# Shaping an antibody Fv against a chemotaxis protein

The target is a chemotaxis protein, with the sequence: MPLPIVIADDSLLARKLLTKALPGGWDVEVTYAANGREALALYRDGKASVMFLDLTMPDMSGYQVLETLRHEDLNTFVIVVSADIQPQAQARVRELGAIAFVAKPVTSEALLPILKEYGLYA

The starting antibody Fv, numbered sequentially along each chain: VH: QVQLQQPGAELVKPGASVKMSCKASGYTFTSYIMTWVKQRPGQGLEWIGDIDPYSGRTNYNEKFKSKATLTVDTSSSTAYMQLRSLTSEDSAVYYCARKFHNLPRNLLGIAYWGQGTSVTVSS VL: DIVLTQSPVSLAVSLGQRATISCRASESVRLILLNVLYWYQQKPGQAPKLLIYRASKLQSGIPARFSGSGSRTDFTLTIHPVEADDVATYYCQQSLSLPRTFGGGTKLEIK

Computed backbone of the complex, before any changes:
């Protein structure tokens, strides 16, 4: 069965670029969320074994998504993808339970070590 | 330097309750899950439950759901476990331990343990 | 509940020799590609000490003579060479499923 993943970002271009950055041969089923509510709904529907999560989205920010996931026992691997590279932002997402922070623009080279470390990709 | 300080011993009477502390230092208290483990004399380890100091959310082993209550006081970086309606079967060493917060399921194991509180239930 | 069965219950090993401890899970403890299985050492009167995480990763500060292997349901802790300081009880533990469970323990003695 392909691994269900969610890409949550309000930017269509950002979702396309991240999808292209996914490593080749990764047996995944990608579902997209344009905001935090959609991301949580997909998570609750069991479609987010992994969630790539943008921090700045309308309605519900990536931080609020992470806080909600933490209250719901964080049954997903969250990789934050953001243009905000400040150390405080990185520390905060780690405290909230993200396994990694990846700076935009996302590359396969940045993703591979993270995915291999957590057993998500061979 | 990560430390978890527990009182060494508690002597209690059957039917009473006991509330034991686990004072954390050397790290950001709200960043990690606190877990509690029971070990009866000469026996193995049993998981009691977890508490997330950030949210206050708990997960209990069903076996202990009516026996134990986990709480935290973030202002003092202290986790608490209360055991109620004590019987001789509750005589054991109780450990607090810090596990890497995350999800899903503790990926790094439980690297930091308190020295344990020995609870003796006797008349 | 995932039951972890350790074998042997106890063993005696000469200094410098190899000790092999088995842990078998009643269900797979594999999450995607990771085995959510851990090994702890407990000396008398002390708290457990983490040796191995995710079945095969050596914890910081643990001597390289400890190693872990295995996958899904069958796991092994190996100590080679055995030293006097290794007298302890060893436990495996899974955190894939709630309740989190430990194996029954294996006592290692020096012969």
């Amino acid at each position: 069965m392909p691994l269900p993943i969610v890409i949550a970002d309000d930017s269509l271009l950002a979702r396309k670029l991240l999808t292209k950055a996914l490593p080749g041969g990764w047996d995944v089923e990608v579902t997209y969320a344009a905001n935090g509510r959609e991301a949580l709904a997909l998570y609750r529907d069991g479609k987010a074994s992994v969630m790539f999560l943008d921090l700045t989205m309308p309605d519900m920010s990536g931080y609020q998504v992470l806080e909600t996931l933490r209250h719901e026992d964080l049954n997903t691997f969250v990789i934050v993808v953001s243009a905000d590279i400040q150390p405080q932002a990185q520390a905060r997402v780690r405290e909230l339970g993200a396994i990694a922070f990846v700076a935009k623009p996302v590359t396969s080279e940045a993703l591979l070590p993270i995915l291999k470390e957590y057993g998500l990709y061979a | 330097q990560v430390q978890l300080q527990q009182p060494g011993a508690e002597l209690v009477k059957p039917g009473a309750s006991v509330k034991m502390s686990c004072k954390a230092s050397g790290y950001t208290f709200t960043s990690y899950i606190m877990t509690w483990v029971k070990q009866r004399p000469g026996q193995g380890l049993e998981w009691i439950g977890d508490i997330d100091p950030y949210s206050g959310r708990t997960n209990y082993n069903e076996k202990f759901k009516s026996k134990a209550t986990l709480t935290v006081d973030t202002s003092s970086s202290t986790a608490y476990m209360q055991l109620r309606s004590l019987t001789s079967e509750d005589s054991a060493v109780y450990y607090c331990a810090r596990k890497f917060h995350n999800l899903p399921r503790n990926l790094l194991g439980i690297a930091y343990w308190g020295q344990g509180t020995s609870v003796t239930v006797s008349s | 509940d995932i039951v972890l069965t350790q074998s042997p219950v106890s063993l005696a090993v000469s200094l410098g020799q190899r000790a092999t401890i088995s842990c078998r899970a009643s269900e797979s403890v594999r999450l995607i590609l990771l085995n959510v299985l851990y090994w702890y050492q407990q000396k008398p009167g002390q708290a457990p000490k983490l040796l191995i995480y995710r079945a095969s990763k050596l914890q910081s500060g643990i001597p390289a003579r400890f190693s872990g292997s295995g996958s899904r349901t069958d796991f092994t802790l190996t100590i080679h060479p055995v030293e006097a300081d290794d007298v302890a009880t060893y436990y495996c533990q899974q955190s894939l499923s709630l309740p989190r469970t430990f194996g029954g323990g294996t006592k290692l003695e020096i012969k």

All structures and outcomes here are computed by structure prediction, and none comes from a laboratory measurement.

## 1. Heavy-chain Arg57 and Leu107

Heavy-chain p.Arg57Tyr + p.Leu107Phe is predicted to impair binding relative to the starting design. In CDR-H2, Arg57 only grazes target His71, Glu72 and Asp73. Tyrosine rests against His71 but removes a positive charge near those acidic residues. In CDR-H3, Leu107 lies against target Phe77 and Tyr118, whereas phenylalanine keeps only Tyr118.

The salt bridge from light-chain Arg54 to target Glu117 also disappears. These losses may outweigh the new contacts around His71, and the starting design stays.

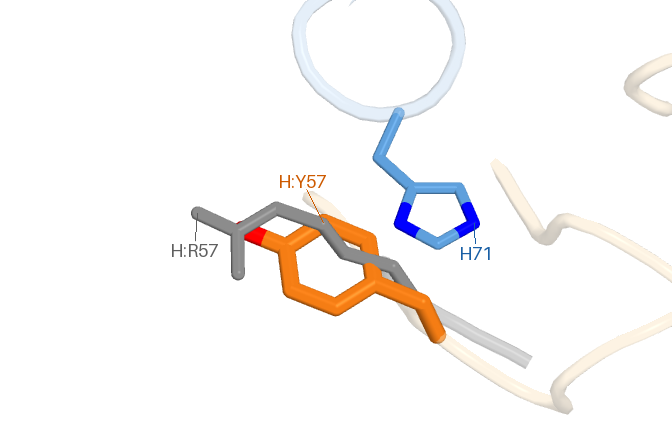
Heavy-chain p.Arg57Tyr beside target His71, with the old binder laid onto the new pose, the old side chain in gray, the new one in orange and target residues in blue. Here and below, any dashes link polar atoms that lie close in one sampled model; the description keeps to bonds found in a majority of the models.

## 2. Light-chain Ile32 and Leu33

With light-chain p.Ile32Pro + p.Leu33Tyr, predicted binding is severely impaired. Both positions belong to CDR-L1. Ile32 normally contacts target Leu3 and Leu120, while Leu33 lies along Gly119, Tyr121 and Ala122 and shares a backbone hydrogen bond with Gly119.

The variant cannot be placed reliably on the target, so there are no new contacts to read. Proline restricts the backbone and tyrosine adds bulk, either of which might disturb the fit to the target's C-terminal tail. Neither mutation is kept.

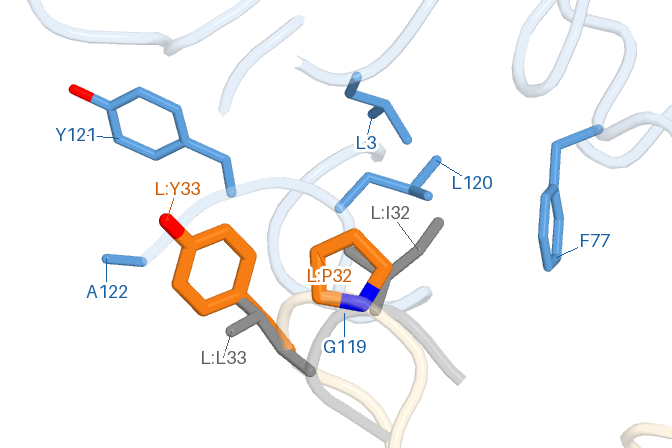
Light-chain p.Ile32Pro + p.Leu33Tyr with target Leu3, Phe77 and the tail from Gly119 to Ala122.

## 3. Heavy-chain Asn106 and light-chain Leu31

Heavy-chain p.Asn106His + light-chain p.Leu31Tyr is predicted to improve binding. Asn106 in CDR-H3 has no stable partner, but histidine hydrogen-bonds to target Asn75. In CDR-L1, tyrosine preserves the contact of Leu31 with target Phe77, now ring against ring.

Both the added polar contact and the aromatic pairing could help, and their shares cannot be separated. The two mutations are carried forward in the best design so far.

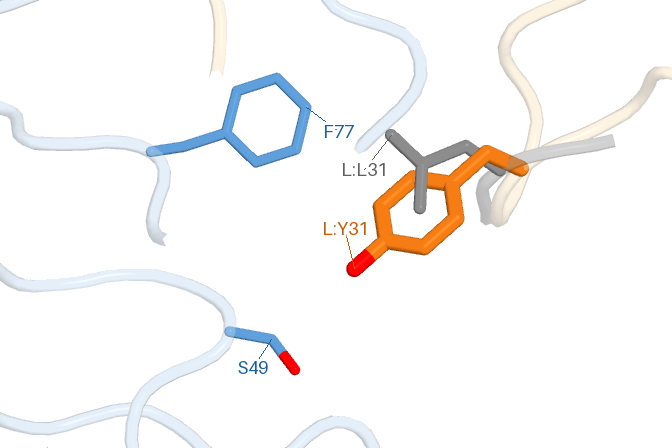
Light-chain p.Leu31Tyr near target Ser49 and Phe77.

## 4. Heavy-chain Ser31, light-chain Ile32 and Leu34

Heavy-chain p.Ser31Lys + light-chain p.Ile32Ala + p.Leu34Lys greatly impairs predicted binding. Ser31 in CDR-H1 had hydrogen-bonded to target Glu95 and, through a backbone contact, to Arg70. Ile32 had covered target Leu3 and Leu120, and Leu34 had met Phe77, Tyr118 and Gly119.

No dependable bound arrangement emerges. Alanine removes nonpolar surface and Lys34 brings charge to an aromatic patch, both plausible costs, though Lys31 may also contribute. All are discarded.

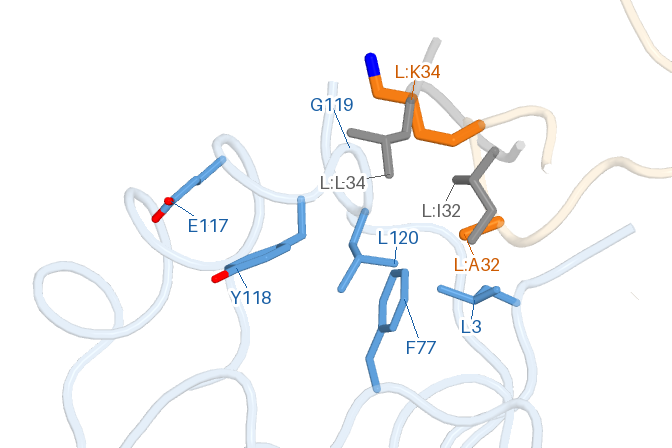
Light-chain p.Ile32Ala + p.Leu34Lys with target Leu3, Phe77 and the stretch from Glu117 to Leu120.

## 5. Heavy-chain Thr28 and Thr30, light-chain Leu33

For heavy-chain p.Thr28Asp + p.Thr30Val + light-chain p.Leu33Val, the prediction is a large impairment of binding. Thr28 in CDR-H1 only brushes target Glu95, and aspartate puts a like charge beside it. Val30 retains the backbone hydrogen bond that threonine made with target Arg70.

Light-chain Val33 touches target Gly119 and Leu120 but loses Tyr121, Ala122 and the backbone bond to Gly119. Repulsion at one end of the site and a looser hold at the other could both matter. The best design so far is unchanged.

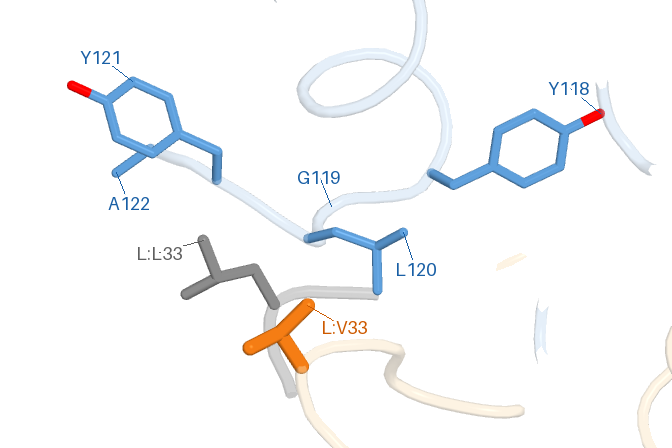
Light-chain p.Leu33Val against target residues Tyr118 to Ala122.

## 6. Heavy-chain Leu107 and light-chain Leu33

Binding is predicted to be impaired by heavy-chain p.Leu107Tyr + light-chain p.Leu33Ile. Tyr107 contacts target Phe77 just as leucine does. Ile33 keeps the backbone bond to target Gly119 and the contact with Ala122, but misses Tyr121, perhaps because it branches closer to the backbone than leucine.

Farther away, heavy-chain Ser31 and His101 lose their contacts with target Glu95, and His101 its bond to the Arg94 backbone. Light-chain Tyr31 gains a hydrogen bond to target Ser49, apparently too little compensation. The pair is dropped.

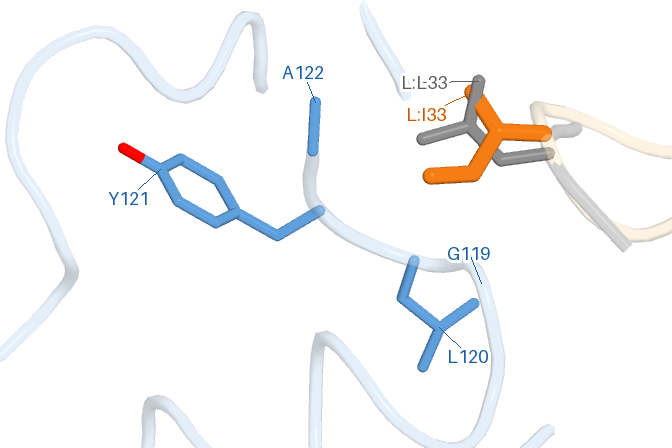
Light-chain p.Leu33Ile beside target Gly119, Leu120, Tyr121 and Ala122.

## 7. Heavy-chain Ser31 and Tyr54

Heavy-chain p.Ser31Asn + p.Tyr54His impairs binding in the prediction. Asn31 retains the backbone bond to target Arg70 but not serine's hydrogen bond to Glu95. Tyr54 in CDR-H2 lies against target Arg70 and His71, which the smaller histidine hardly reaches.

The salt bridge between heavy-chain Asp52 and target Arg70 is lost too. One reading is that the broad tyrosine ring helps hold arginine in position for that bridge. Ser31 and Tyr54 remain.

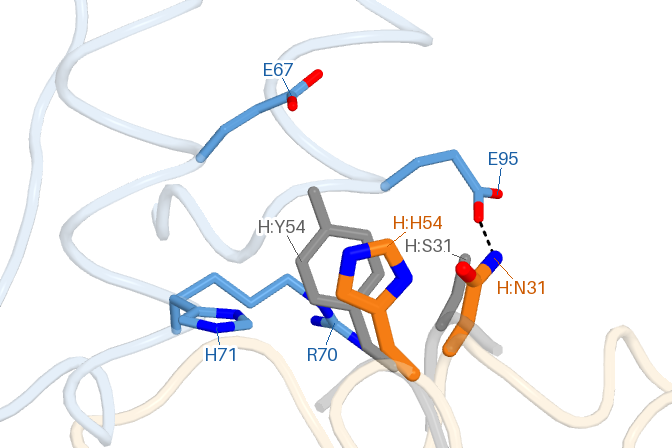
Heavy-chain p.Ser31Asn + p.Tyr54His near target Glu67, Arg70, His71 and Glu95.

## 8. Heavy-chain Tyr32, Arg57 and Pro104

The combination of heavy-chain p.Tyr32Arg + p.Arg57Asp + p.Pro104Lys is expected to impair binding. Tyr32 in CDR-H1 has only a marginal contact with target Arg70, and arginine finds no lasting partner. Arg57 forms a salt bridge with target Asp73 in the best design so far, which the negative aspartate cannot reproduce.

Pro104 in CDR-H3 nestles against target Asn75, Thr76 and Phe77, whereas lysine merely skims Leu69, Arg70 and Asp73. Losing both a charge pair and a compact fit probably explains the result, and nothing is retained.

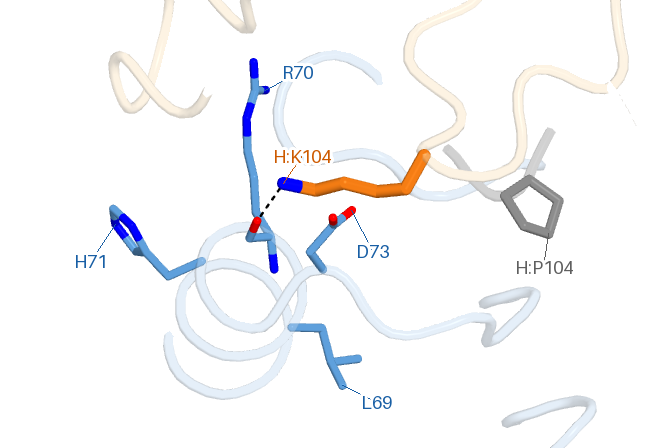
Heavy-chain p.Pro104Lys near target Leu69, Arg70, His71 and Asp73, with the old binder laid onto the new pose.

## 9. Heavy-chain Arg57 and Leu107

Heavy-chain p.Arg57Trp + p.Leu107Gln is predicted to impair binding. Tryptophan still lies against target Asp73 but, being uncharged, gives up the salt bridge. Polar Gln107 scarcely meets target Phe77, which leucine contacts well.

Each replacement seems a poorer chemical match, since the carboxylate suits a positive partner and the phenyl ring a nonpolar one. Neither is adopted.

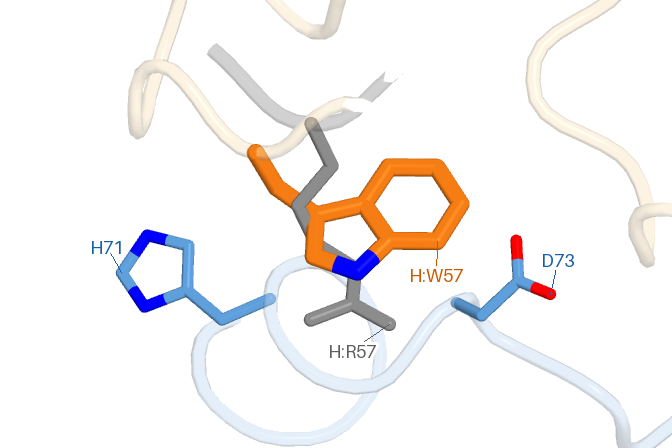
Heavy-chain p.Arg57Trp beside target His71 and Asp73.

## 10. Heavy-chain Lys99, Asn102 and Leu103

With heavy-chain p.Lys99Ser + p.Asn102Ser + p.Leu103Phe, all in CDR-H3, predicted binding improves. Position 99 makes no lasting target contact before or after. Asn102 had only brushed target Gly97, Ala98, Ile99 and Tyr118, while Ser102 settles against Arg70. Position 103 leaves target Phe77 and Tyr118 for Arg70, Val78 and Gly97.

Heavy-chain Ser31 now bonds to the backbone of target Glu95 instead of its side chain. The changed partners suggest that CDR-H3 reseats itself, with the smaller serines perhaps making room. All three mutations enter the best design so far.

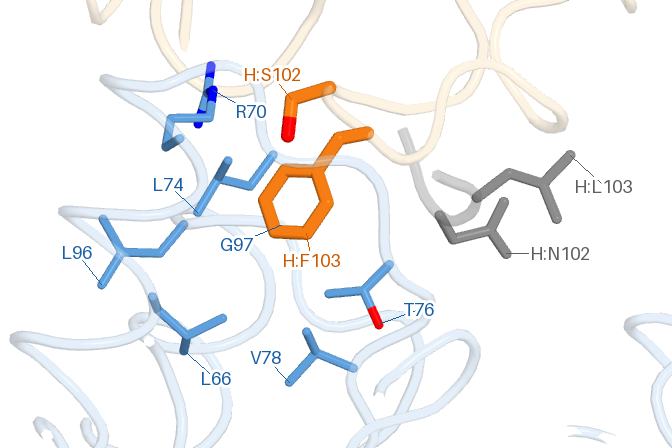
Heavy-chain p.Asn102Ser + p.Leu103Phe among target residues including Arg70, Leu74, Val78 and Gly97, with the old binder laid onto the new pose.

## 11. Heavy-chain Thr28 and Pro104

Heavy-chain p.Thr28Gln + p.Pro104Thr impairs predicted binding. Thr28 now lies against target Glu95 and hydrogen-bonds to it, but the longer glutamine makes only glancing contact. Heavy-chain Ser31 also loses its bond to the Glu95 backbone.

Thr104 keeps target Phe77 while giving up Asn75 and Thr76. As with lysine earlier, the replacement covers less of this loop, suggesting that proline's rigid ring supplies the fit. Both mutations are set aside.

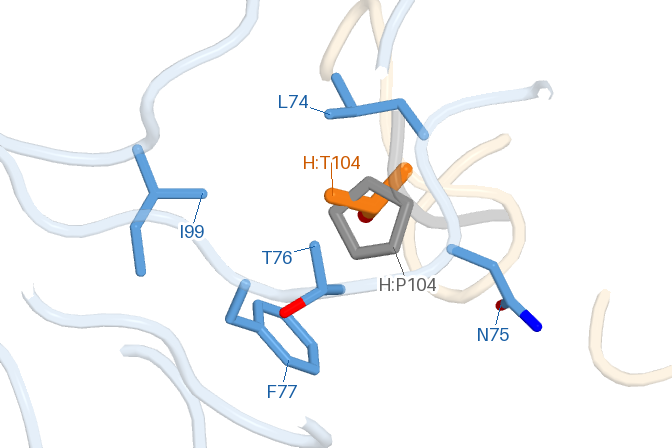
Heavy-chain p.Pro104Thr with target residues Leu74 to Phe77 and Ile99.

## 12. Heavy-chain Phe103 and His106, light-chain Ile32

For heavy-chain p.Phe103Leu + p.His106Phe + light-chain p.Ile32Pro, binding is predicted to be impaired. Leu103 keeps target Arg70 and Gly97 but loses Val78. Phe106 retains histidine's contact with target Asn75 and adds Phe77, though its side chain cannot hydrogen-bond. Heavy-chain Ser31 again loses its bond to the Glu95 backbone.

Light-chain Pro32 keeps target Leu3 and Leu120 and adds Phe77, so proline here does not necessarily abolish the modelled complex, and Tyr33 becomes the stronger suspect in variant 2. Contacts only partly explain the present result, and the variant is not kept.

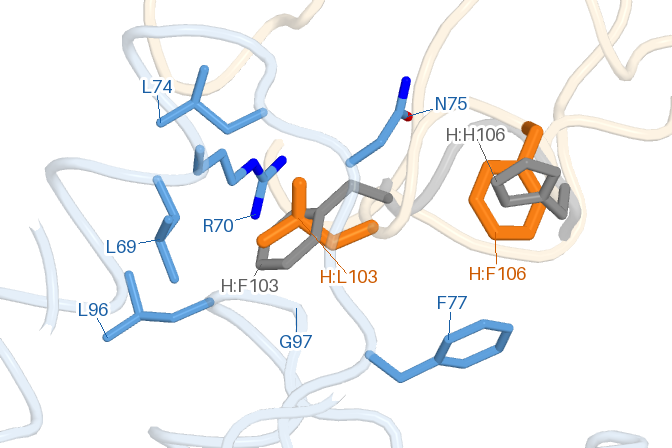
Heavy-chain p.Phe103Leu + p.His106Phe near target Arg70, Asn75, Phe77 and Gly97.

## 13. Heavy-chain Leu107 and Leu108

Heavy-chain p.Leu107Ile + p.Leu108Ala is predicted to improve binding. Leu107 contacts target Phe77 and Tyr118, while isoleucine keeps just Phe77. Position 108 has no stable target partner as either leucine or alanine. Elsewhere, light-chain Leu34 gains contact with target Gly119.

These contacts do not clearly account for the gain, which may come from how CDR-H3 settles internally. Both mutations are carried forward.

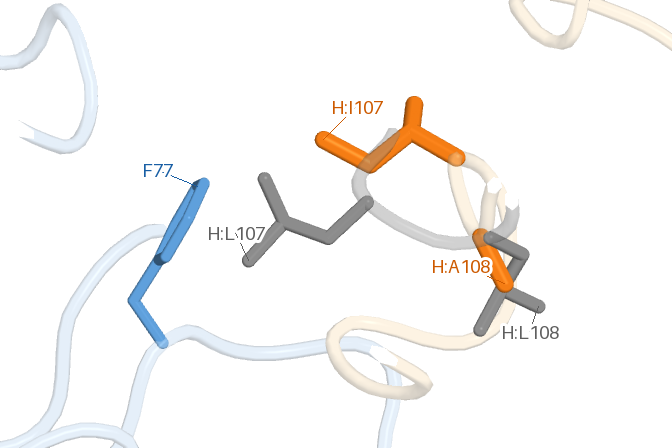
Heavy-chain p.Leu107Ile + p.Leu108Ala near target Phe77, with the old binder laid onto the new pose.

## 14. Heavy-chain Arg105, light-chain Leu33 and Leu34

A large impairment of binding is predicted for heavy-chain p.Arg105Lys + light-chain p.Leu33Met + p.Leu34Phe. Lys105 in CDR-H3 preserves arginine's salt bridge to target Asp73 but loses the backbone bond to Leu74. Heavy-chain His106 also loses a backbone bond to target Asn75, and Thr28 its hydrogen bond to Glu95.

Light-chain Met33 keeps the bond to target Gly119 but trades Tyr121 for Leu120, and Phe34 adds Phe77 to leucine's contacts with Tyr118 and Gly119. These chemically conservative replacements may shift the loops enough to break hydrogen bonds, a cost that extra nonpolar contact apparently cannot repay. None is kept.

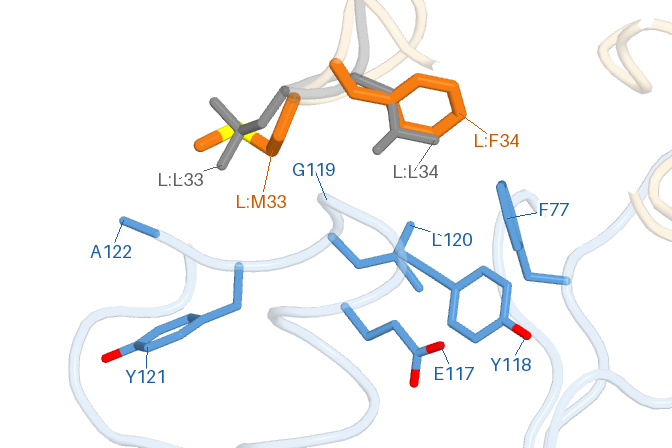
Light-chain p.Leu33Met + p.Leu34Phe with target Phe77 and residues Glu117 to Ala122.

## The resulting design

Variant 13 is the best overall, with a confidently modelled interface and predicted binding far better than at the start. It carries heavy-chain p.Lys99Ser + p.Asn102Ser + p.Leu103Phe + p.Asn106His + p.Leu107Ile + p.Leu108Ala and light-chain p.Leu31Tyr.

Its sequence is: VH: QVQLQQPGAELVKPGASVKMSCKASGYTFTSYIMTWVKQRPGQGLEWIGDIDPYSGRTNYNEKFKSKATLTVDTSSSTAYMQLRSLTSEDSAVYYCARSFHSFPRHIAGIAYWGQGTSVTVSS VL: DIVLTQSPVSLAVSLGQRATISCRASESVRYILLNVLYWYQQKPGQAPKLLIYRASKLQSGIPARFSGSGSRTDFTLTIHPVEADDVATYYCQQSLSLPRTFGGGTKLEIK

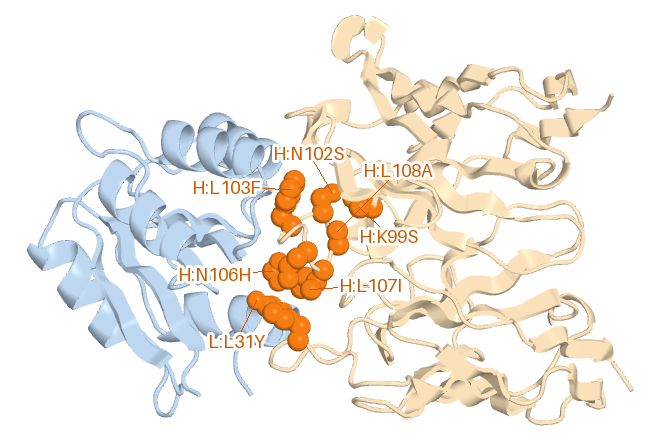
The whole final complex, with the target in pale blue, the binder in pale orange and the side chains that differ from the start as orange spheres.

## What this target wants from a binder

Because mutations always came in groups, preferences at single positions are inferences. Around target Arg70 and His71, the predictions favor acidic heavy-chain Asp52 with the broad rings of Tyr54 and Phe103. Target Glu95 suits small hydroxyl-bearing side chains at heavy-chain 28 and 31, and Asp73 suits arginines at 57 and 105.

Along target Leu74 to Phe77, the predictions favor rigid heavy-chain Pro104, hydrogen-bonding His106 and aliphatic Ile107, with light-chain Tyr31 also meeting Phe77. The target's Leu3 and C-terminal tail call for nonpolar light-chain residues at 32 to 34. Leu33 stands out, as no replacement was seen to keep both the Gly119 backbone bond and the Tyr121 contact.

The predictions argue against negative charge beside target Glu95 or Asp73, aromatic or polar residues at heavy-chain 107, charge at light-chain 34, and changes that sacrifice backbone hydrogen bonds for more nonpolar contact.